The starting design was a 79-residue helical minibinder that laid its first helix across a PX domain-containing protein from Digenea. All structures and outcomes described here came from prediction, and no binding was measured.

The target sequence: MSRKQEPITEIHRVTVSDPKPHPEKNFTMYKVRIETHSVSVDQEPEVEEFYKRFSEFKKLEQSLGTYHKQLYRAEPFPSLPSTGYFNRKDTAVIEKRRKAAEDMLQFIFERHYLYKHTVFIEFCSSSCDKDDAT

The starting binder: PSRRERRLRRMRLIGLLMILHYVDQIKHLGLSFEEMARIVTRETYRMLGRLGVLVGSRRSVMRILRRNSEAVIRTARAQ

Predicted complex (target, then binder):
């Protein structure tokens, strides 16, 4: 049986990894990696990578969490750690934030009404590493 | 990956997400396959421009968007 071509509707994986300081600003960048399997000819999955700071994940949580609550409440939207004091370079804080952001993005990608929402699409349209001057 | 490669990958991802968004908005309107493909392709291109993520010529981008729009529409109609 021939394998049927599928568009991006088969999002395989999303990960949040490689936390590192921004080269010029005082915050930690997290690498978001999205794998899609939408090719019909056994080509390698497409991979998109971009960087986000923790406050960008918090804004996403606030917007999509509210939307999720209004539509489907069988499972609660994942919580991110508070943004308490300064973003510290404490390794434990960075790892806790990384894991929570990853869990949140995985929750979003499991639910079509979330990843098709324009708030999420806008989140994916920029990267904080060098060209956020616009 | 190079800056250009990252921008191309971002454009393709954002484009596909916008296609999914637009198909979801119009799939219930009783439009023909061709009408849906034209509308979704056109609106997606416009939005990629507004988001500042377009990379490459209009012709090459529209061709990719049209192919992906058709694939998403076929999947939506089969369900």
């Amino acid at each position: 049986m021939s394998r049927k071509q599928e568009p991006i509707t088969e999002i395989h994986r999303v990960t949040v990894s490689d936390p590192k300081p921004h080269p010029e600003k005082n915050f930690t960048m997290y690498k978001v990696r999205i794998e899609t399997h939408s090719v019909s000819v056994d080509q390698e999955p497409e991979v998109e990578e971009f960087y986000k700071r923790f406050s960008e994940f918090k804004k996403l949580e606030q917007s999509l969490g509210t939307y999720h609550k209004q539509l489907y409440r069988a499972e609660p939207f994942p919580s991110l750690p508070s943004t308490g004091y300064f973003n510290r370079k404490d390794t434990a804080v960075i790892e806790k934030r990384r894991k929570a952001a990853e869990d949140m993005l995985q929750f979003i990608f499991e639910r079509h009404y979330l990843y098709k929402h324009t708030v999420f699409i806008e989140f994916c349209s920029s990267s904080c590493d060098k060209d956020d001057a616009t | 990956p190079s800056r250009r490669e990252r921008r191309l990958r971002r454009m393709r991802l954002i484009g596909l997400l916008m296609i999914l968004h637009y198909v979801d908005q119009i799939k219930h309107l009783g439009l023909s396959f061709e009408e849906m493909a034209r509308i979704v392709t056109r609106e997606t291109y416009r939005m990629l421009g507004r988001l500042g993520v377009l990379v490459g010529s209009r012709r090459s981008v529209m061709r990719i968007l049209r192919r992906n729009s058709e694939a998403v529409i076929r999947t939506a109609r089969a369900q």

Along that helix, Leu13, Ile14, Leu17 and Met18 covered a largely nonpolar target patch formed by Ile34, Phe120, Ile121 and Cys124, while Leu16 and Leu20 met target Ile8. Salt bridges flanked this core, pairing binder Arg3, Arg10, Arg12 and Asp24 with target Asp131, Glu48, Glu46 and Lys116, respectively. Binder His21 hydrogen-bonded to the backbone of target Lys116 and rested against Thr118. Each design was compared with the parent sequence, meaning the best one so far.

The first design combined Arg10Phe, His21Asp, Asp24Lys and Val72Tyr, and the calculation strongly disfavored it. No reliable pose emerged. Removing the charge that paired with target Glu48 and placing a lysine beside target Lys116 were both plausible costs, though neither was tested alone.

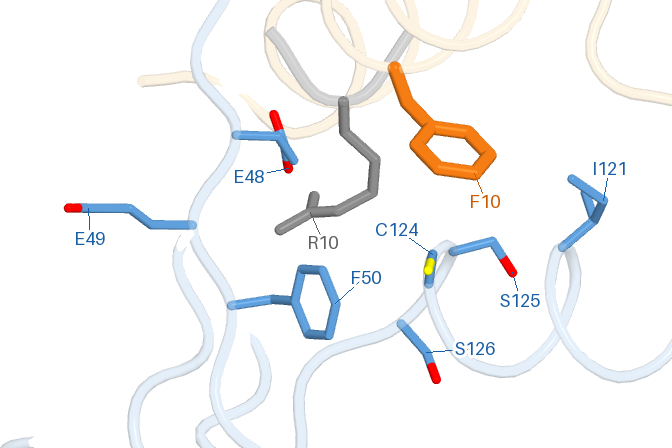
Arg10Phe near target Glu48 and Ser125, with the old side chain gray, the new one orange and target residues blue. Each close-up shows one of several predicted models, with close polar atoms joined by dashes; only those that persist from model to model count as bonds in the text.

Arg9Tyr, Arg12Lys, Met18Trp and His21Tyr together were far inferior by the score. The binder could not be placed with confidence. Larger rings may have crowded target Ile121 and Thr118, where methionine and histidine had fitted.

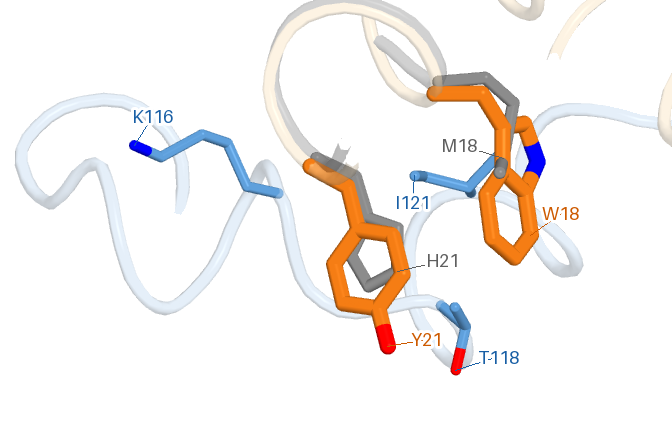
His21Tyr and Met18Trp laid onto the parent's pose, beside target Lys116, Thr118 and Ile121.

For Leu13Trp, His21Glu, Val53Glu and Thr75Ile, the predicted effect was strongly negative. The pose was uncertain, but tryptophan may have been too large for leucine's place against target Ile34 and Glu48. The glutamates also brought charge to positions that had packed against target Thr118 and Ser125.

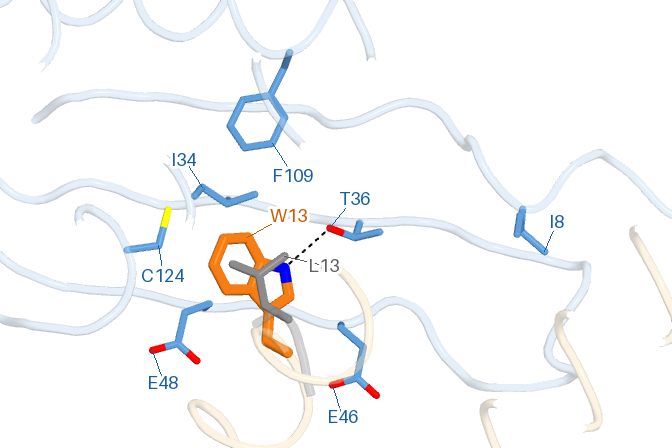
Leu13Trp among target Ile34, Glu48 and Cys124.

Gly15Ile alone was strongly favored by the calculation, and this design became the parent sequence. Neither residue made a lasting contact with the target, so direct contacts did not explain the gain. Replacing a flexible glycine may have steadied the first helix.

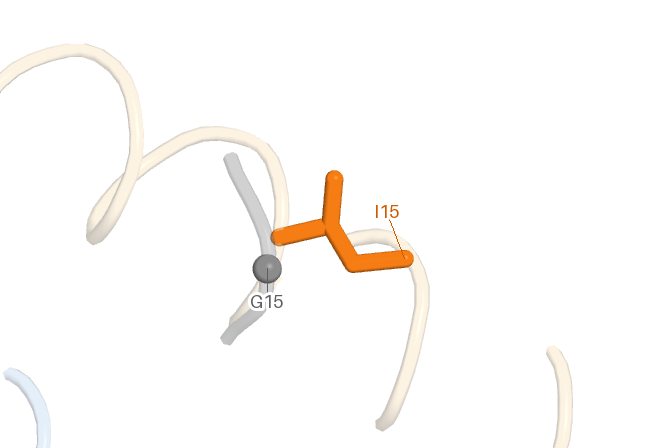
Gly15Ile, with no target residue close enough to draw.

Thr75Ala, in the third helix, left the score essentially unchanged and was not kept. Threonine had leaned on target Ile8, whereas alanine only grazed Pro7 and Ile8, suggesting that this packing mattered little.

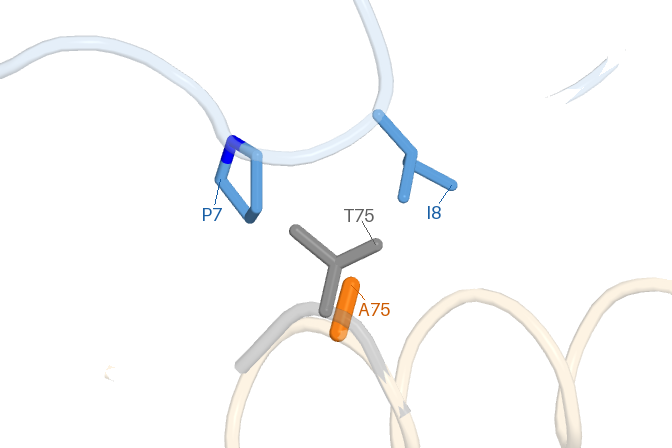
Thr75Ala beside target Pro7 and Ile8.

The Ile14Tyr design was far inferior by the score. Isoleucine had nestled among target Ile121, Cys124 and Ser125, and with tyrosine no dependable pose was found. This central site probably lacked room for a long aromatic side chain.

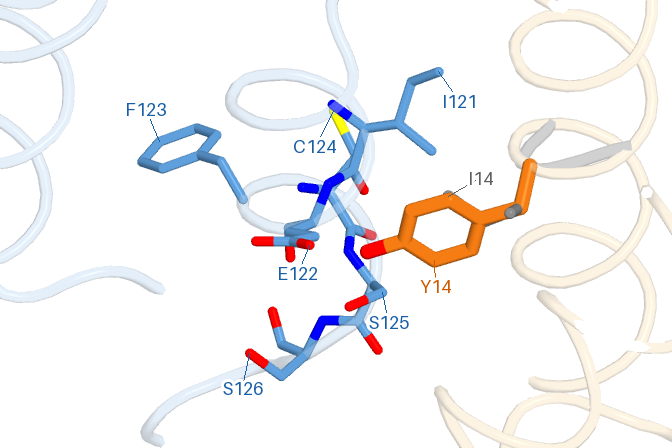
Ile14Tyr laid onto the parent's pose, near target Ile121, Cys124 and Ser125.

Met18Phe had a neutral predicted effect, so the parent sequence stood. Both side chains lay against target Ile121. One helical turn from position 14, a ring was apparently tolerated without adding anything.

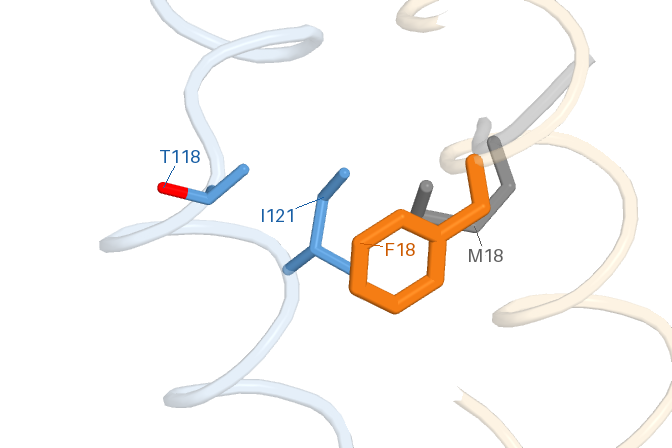
Met18Phe beside target Thr118 and Ile121.

At the same position, Met18Leu was superior by the score and was carried forward. Its partner was still target Ile121. Leucine is less flexible than methionine and smaller than phenylalanine, so it may have made the same nonpolar contact with a neater fit.

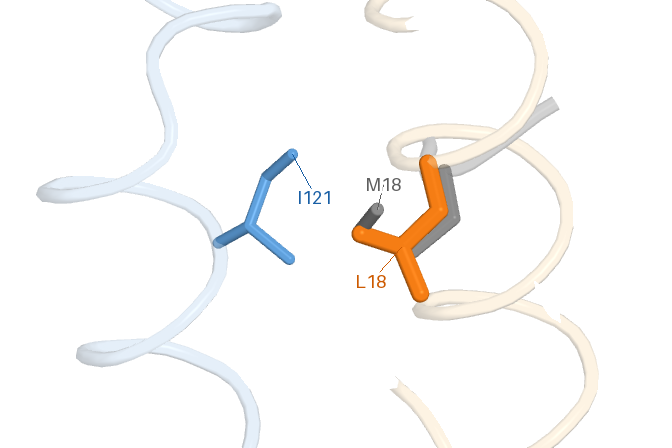
Met18Leu next to target Ile121.

The calculation was indifferent to Ile14Val, which was set aside. Valine, one carbon smaller, kept target Ser125 but lost Ile121 and Cys124. Binder Leu13 picked up the Cys124 contact, perhaps making up the difference.

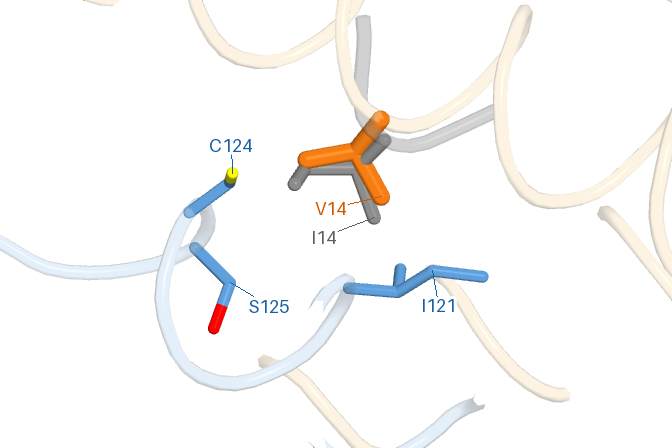
Ile14Val with target Ile121, Cys124 and Ser125.

Arg12Asp, a charge reversal on the first helix, had a negative predicted effect. The salt bridge to target Glu46 disappeared and the pose shifted, with aspartate pairing instead with the target's Arg3 and Lys4. Binder Leu13 and Asn68 gained contacts with target Cys124 and Pro7, respectively, but the new arrangement seemingly did not repay the loss of the old one.

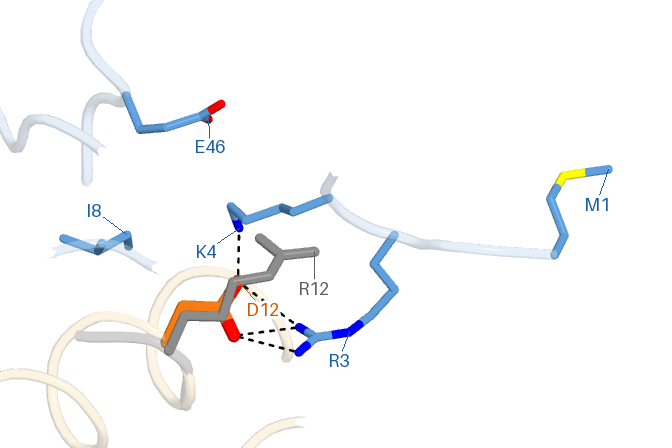
Arg12Asp near target Arg3, Lys4 and Glu46.

Arg67Gln scored about level with the parent sequence and was not retained. Neither side chain at this third-helix position engaged the target steadily, so the charge appeared dispensable.

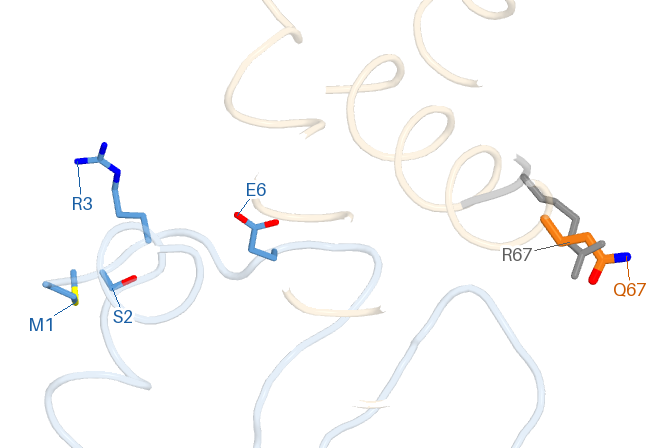
Arg67Gln with target Met1, Ser2, Arg3 and Glu6.

A design carrying Leu13Phe, Ile14Val, Val40Ala and Ile73Val was neither favored nor disfavored, and the parent sequence stayed. Phe13 preserved the contacts with target Ile34 and Glu48 and added Cys124, while Val14 held only target Ser125. Binder Arg12 lost its salt bridge to target Glu46, and positions 40 and 73 had no steady partner before or after. Small gains and losses may have cancelled.

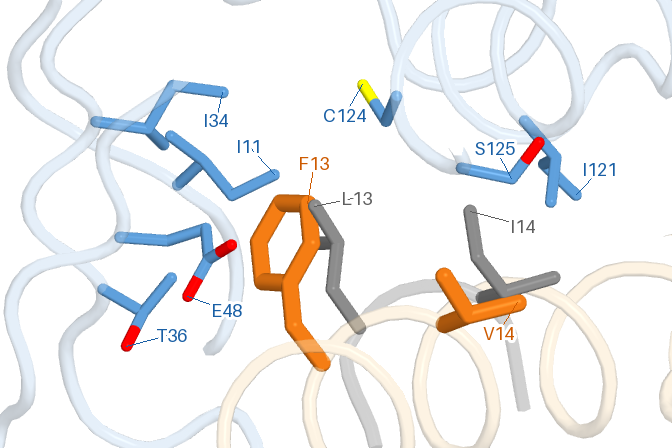
Leu13Phe and Ile14Val among target Ile34, Glu48, Cys124 and Ser125.

Arg9Trp, Leu51Asn, Ile64Met and Asn68Tyr were heavily disfavored as a set. No trustworthy pose remained. Of the replaced residues, only Leu51 in the second helix had been firmly in contact, against target Glu122 and Ser125. A shorter, polar asparagine could have undone that packing, although the other substitutions may have contributed.

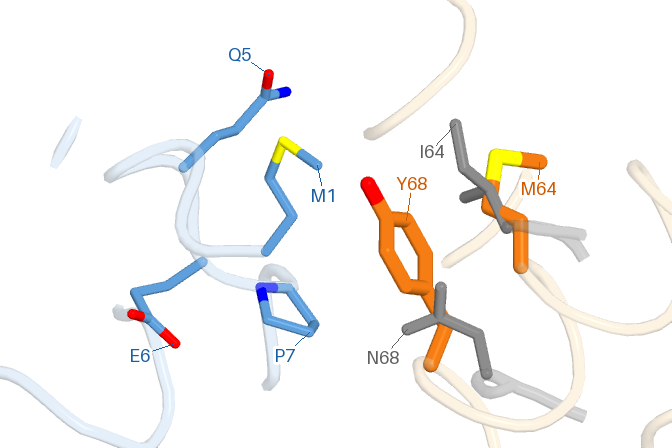
Asn68Tyr and Ile64Met near target Gln5, Glu6 and Pro7.

With Ile26Val, the predicted effect was negligible, and isoleucine stayed. This first-helix position had no steady target contact in either form, consistent with a small trim making little difference.

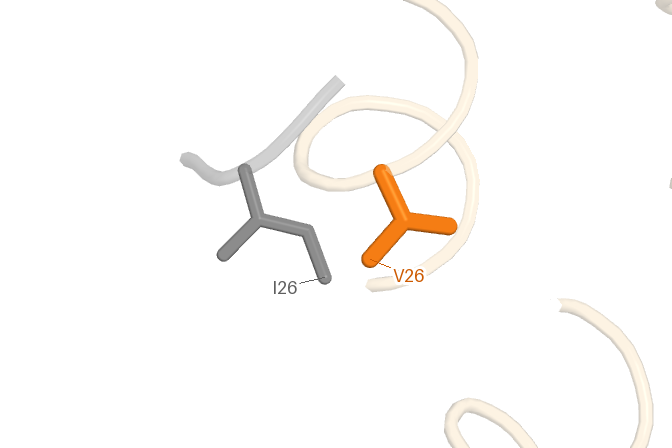
Ile26Val, with no target residue near enough to show.

The combination of Arg6Lys, Leu13Met, His21Gln and Leu51Gln was far inferior to the parent sequence by the score. Its placement on the target was unresolved. The glutamines may have failed to reproduce the fit of histidine at target Lys116 and Thr118, or of leucine at target Glu122 and Ser125. Every design that replaced His21 fared badly, but always with other substitutions present.

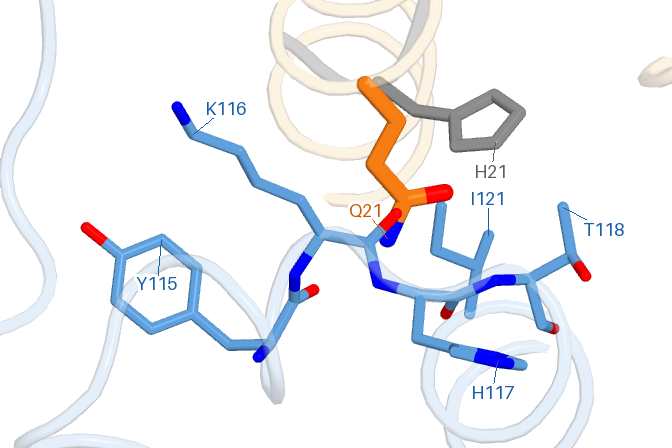
His21Gln laid onto the parent's pose, beside target Lys116, Thr118 and Ile121.

Ile14Val, Ile15Gly, Leu16Met and Ala71Leu together had a positive predicted effect, and all four entered the parent sequence. Val14 sat against target Cys124 and Ser125, giving up Ile121. Positions 16 and 71 had no steady contacts in the preceding parent; now Met16 brushed target Thr9, and Leu71 lightly touched target Lys4 and Ile8. Such faint contacts hardly explained the gain, and no single substitution could be credited. Glycine also returned at position 15, so isoleucine was not required there in this setting, despite its earlier benefit.

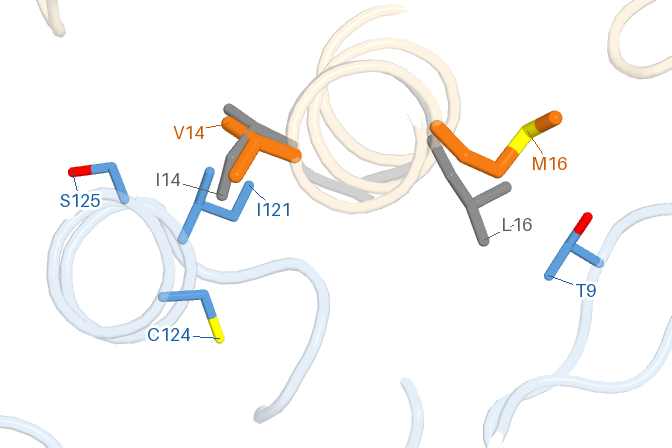
Ile14Val and Leu16Met with target Thr9, Ile121, Cys124 and Ser125.

Met16Arg made no appreciable difference to the score and was not adopted. Arginine traded the light touch on target Thr9 for a hydrogen bond to Thr36 and a salt bridge with Glu46, while binder Leu13 gained target Cys124. The cost of ordering a long, charged side chain and stripping away its water may have offset these additions.

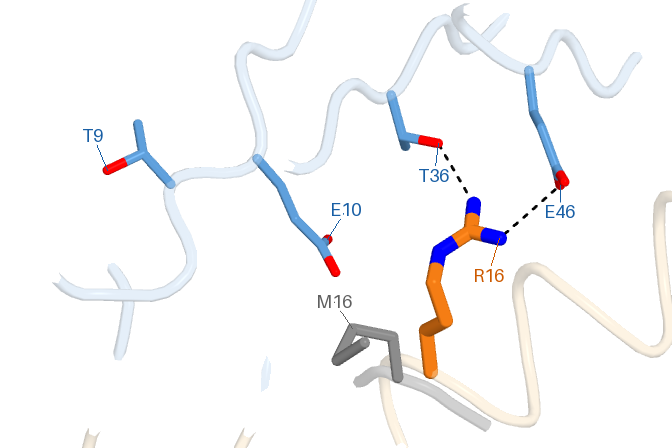
Met16Arg near target Thr9, Thr36 and Glu46.

The best design overall differed from the start by Ile14Val, Leu16Met, Met18Leu and Ala71Leu. It was far superior to the start by the score, and its interface was predicted with confidence.

Its sequence: PSRRERRLRRMRLVGMLLILHYVDQIKHLGLSFEEMARIVTRETYRMLGRLGVLVGSRRSVMRILRRNSELVIRTARAQ

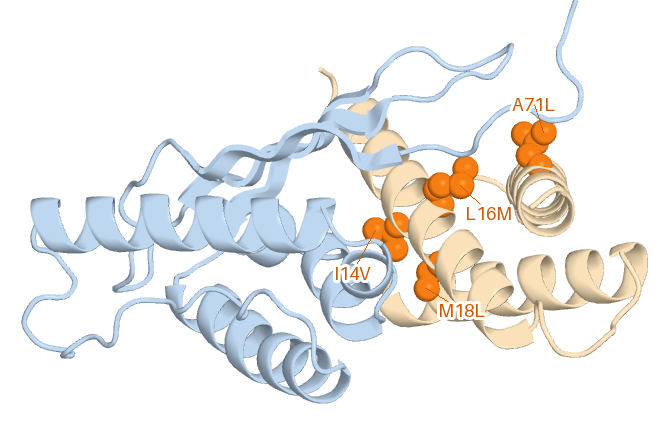
The whole final complex, with the target pale blue, the binder pale orange and side chains that differ from the start as orange spheres.

Against this target, the predictions favored a helix with a stripe of medium-sized nonpolar side chains. Binder Leu17 and Leu18 covered target Ile121, with Leu17 also reaching Phe120, and Leu20 spanned target Ile8 and Lys116. Position 18 did better with leucine than with methionine or phenylalanine, position 14 accepted isoleucine or valine, and position 13 took leucine or, in one combination, phenylalanine. Binder Leu51 and Val53 added packing at target Ser125, as did Val72 at target Ile8.

Around that stripe, the favored design matched the target's charges: binder Arg6, Arg10 and Arg12 faced target Asp131, Glu48 and Glu46, while binder Asp24 and His21 held the side chain and backbone of target Lys116. The predictions argued directly against tyrosine at 14 and aspartate at 12. Less certainly, since the evidence came from combined substitutions, they also argued against replacing His21, making Leu51 polar, putting tryptophan at 13 or 18, or breaking the charge pairs at 10 and 24.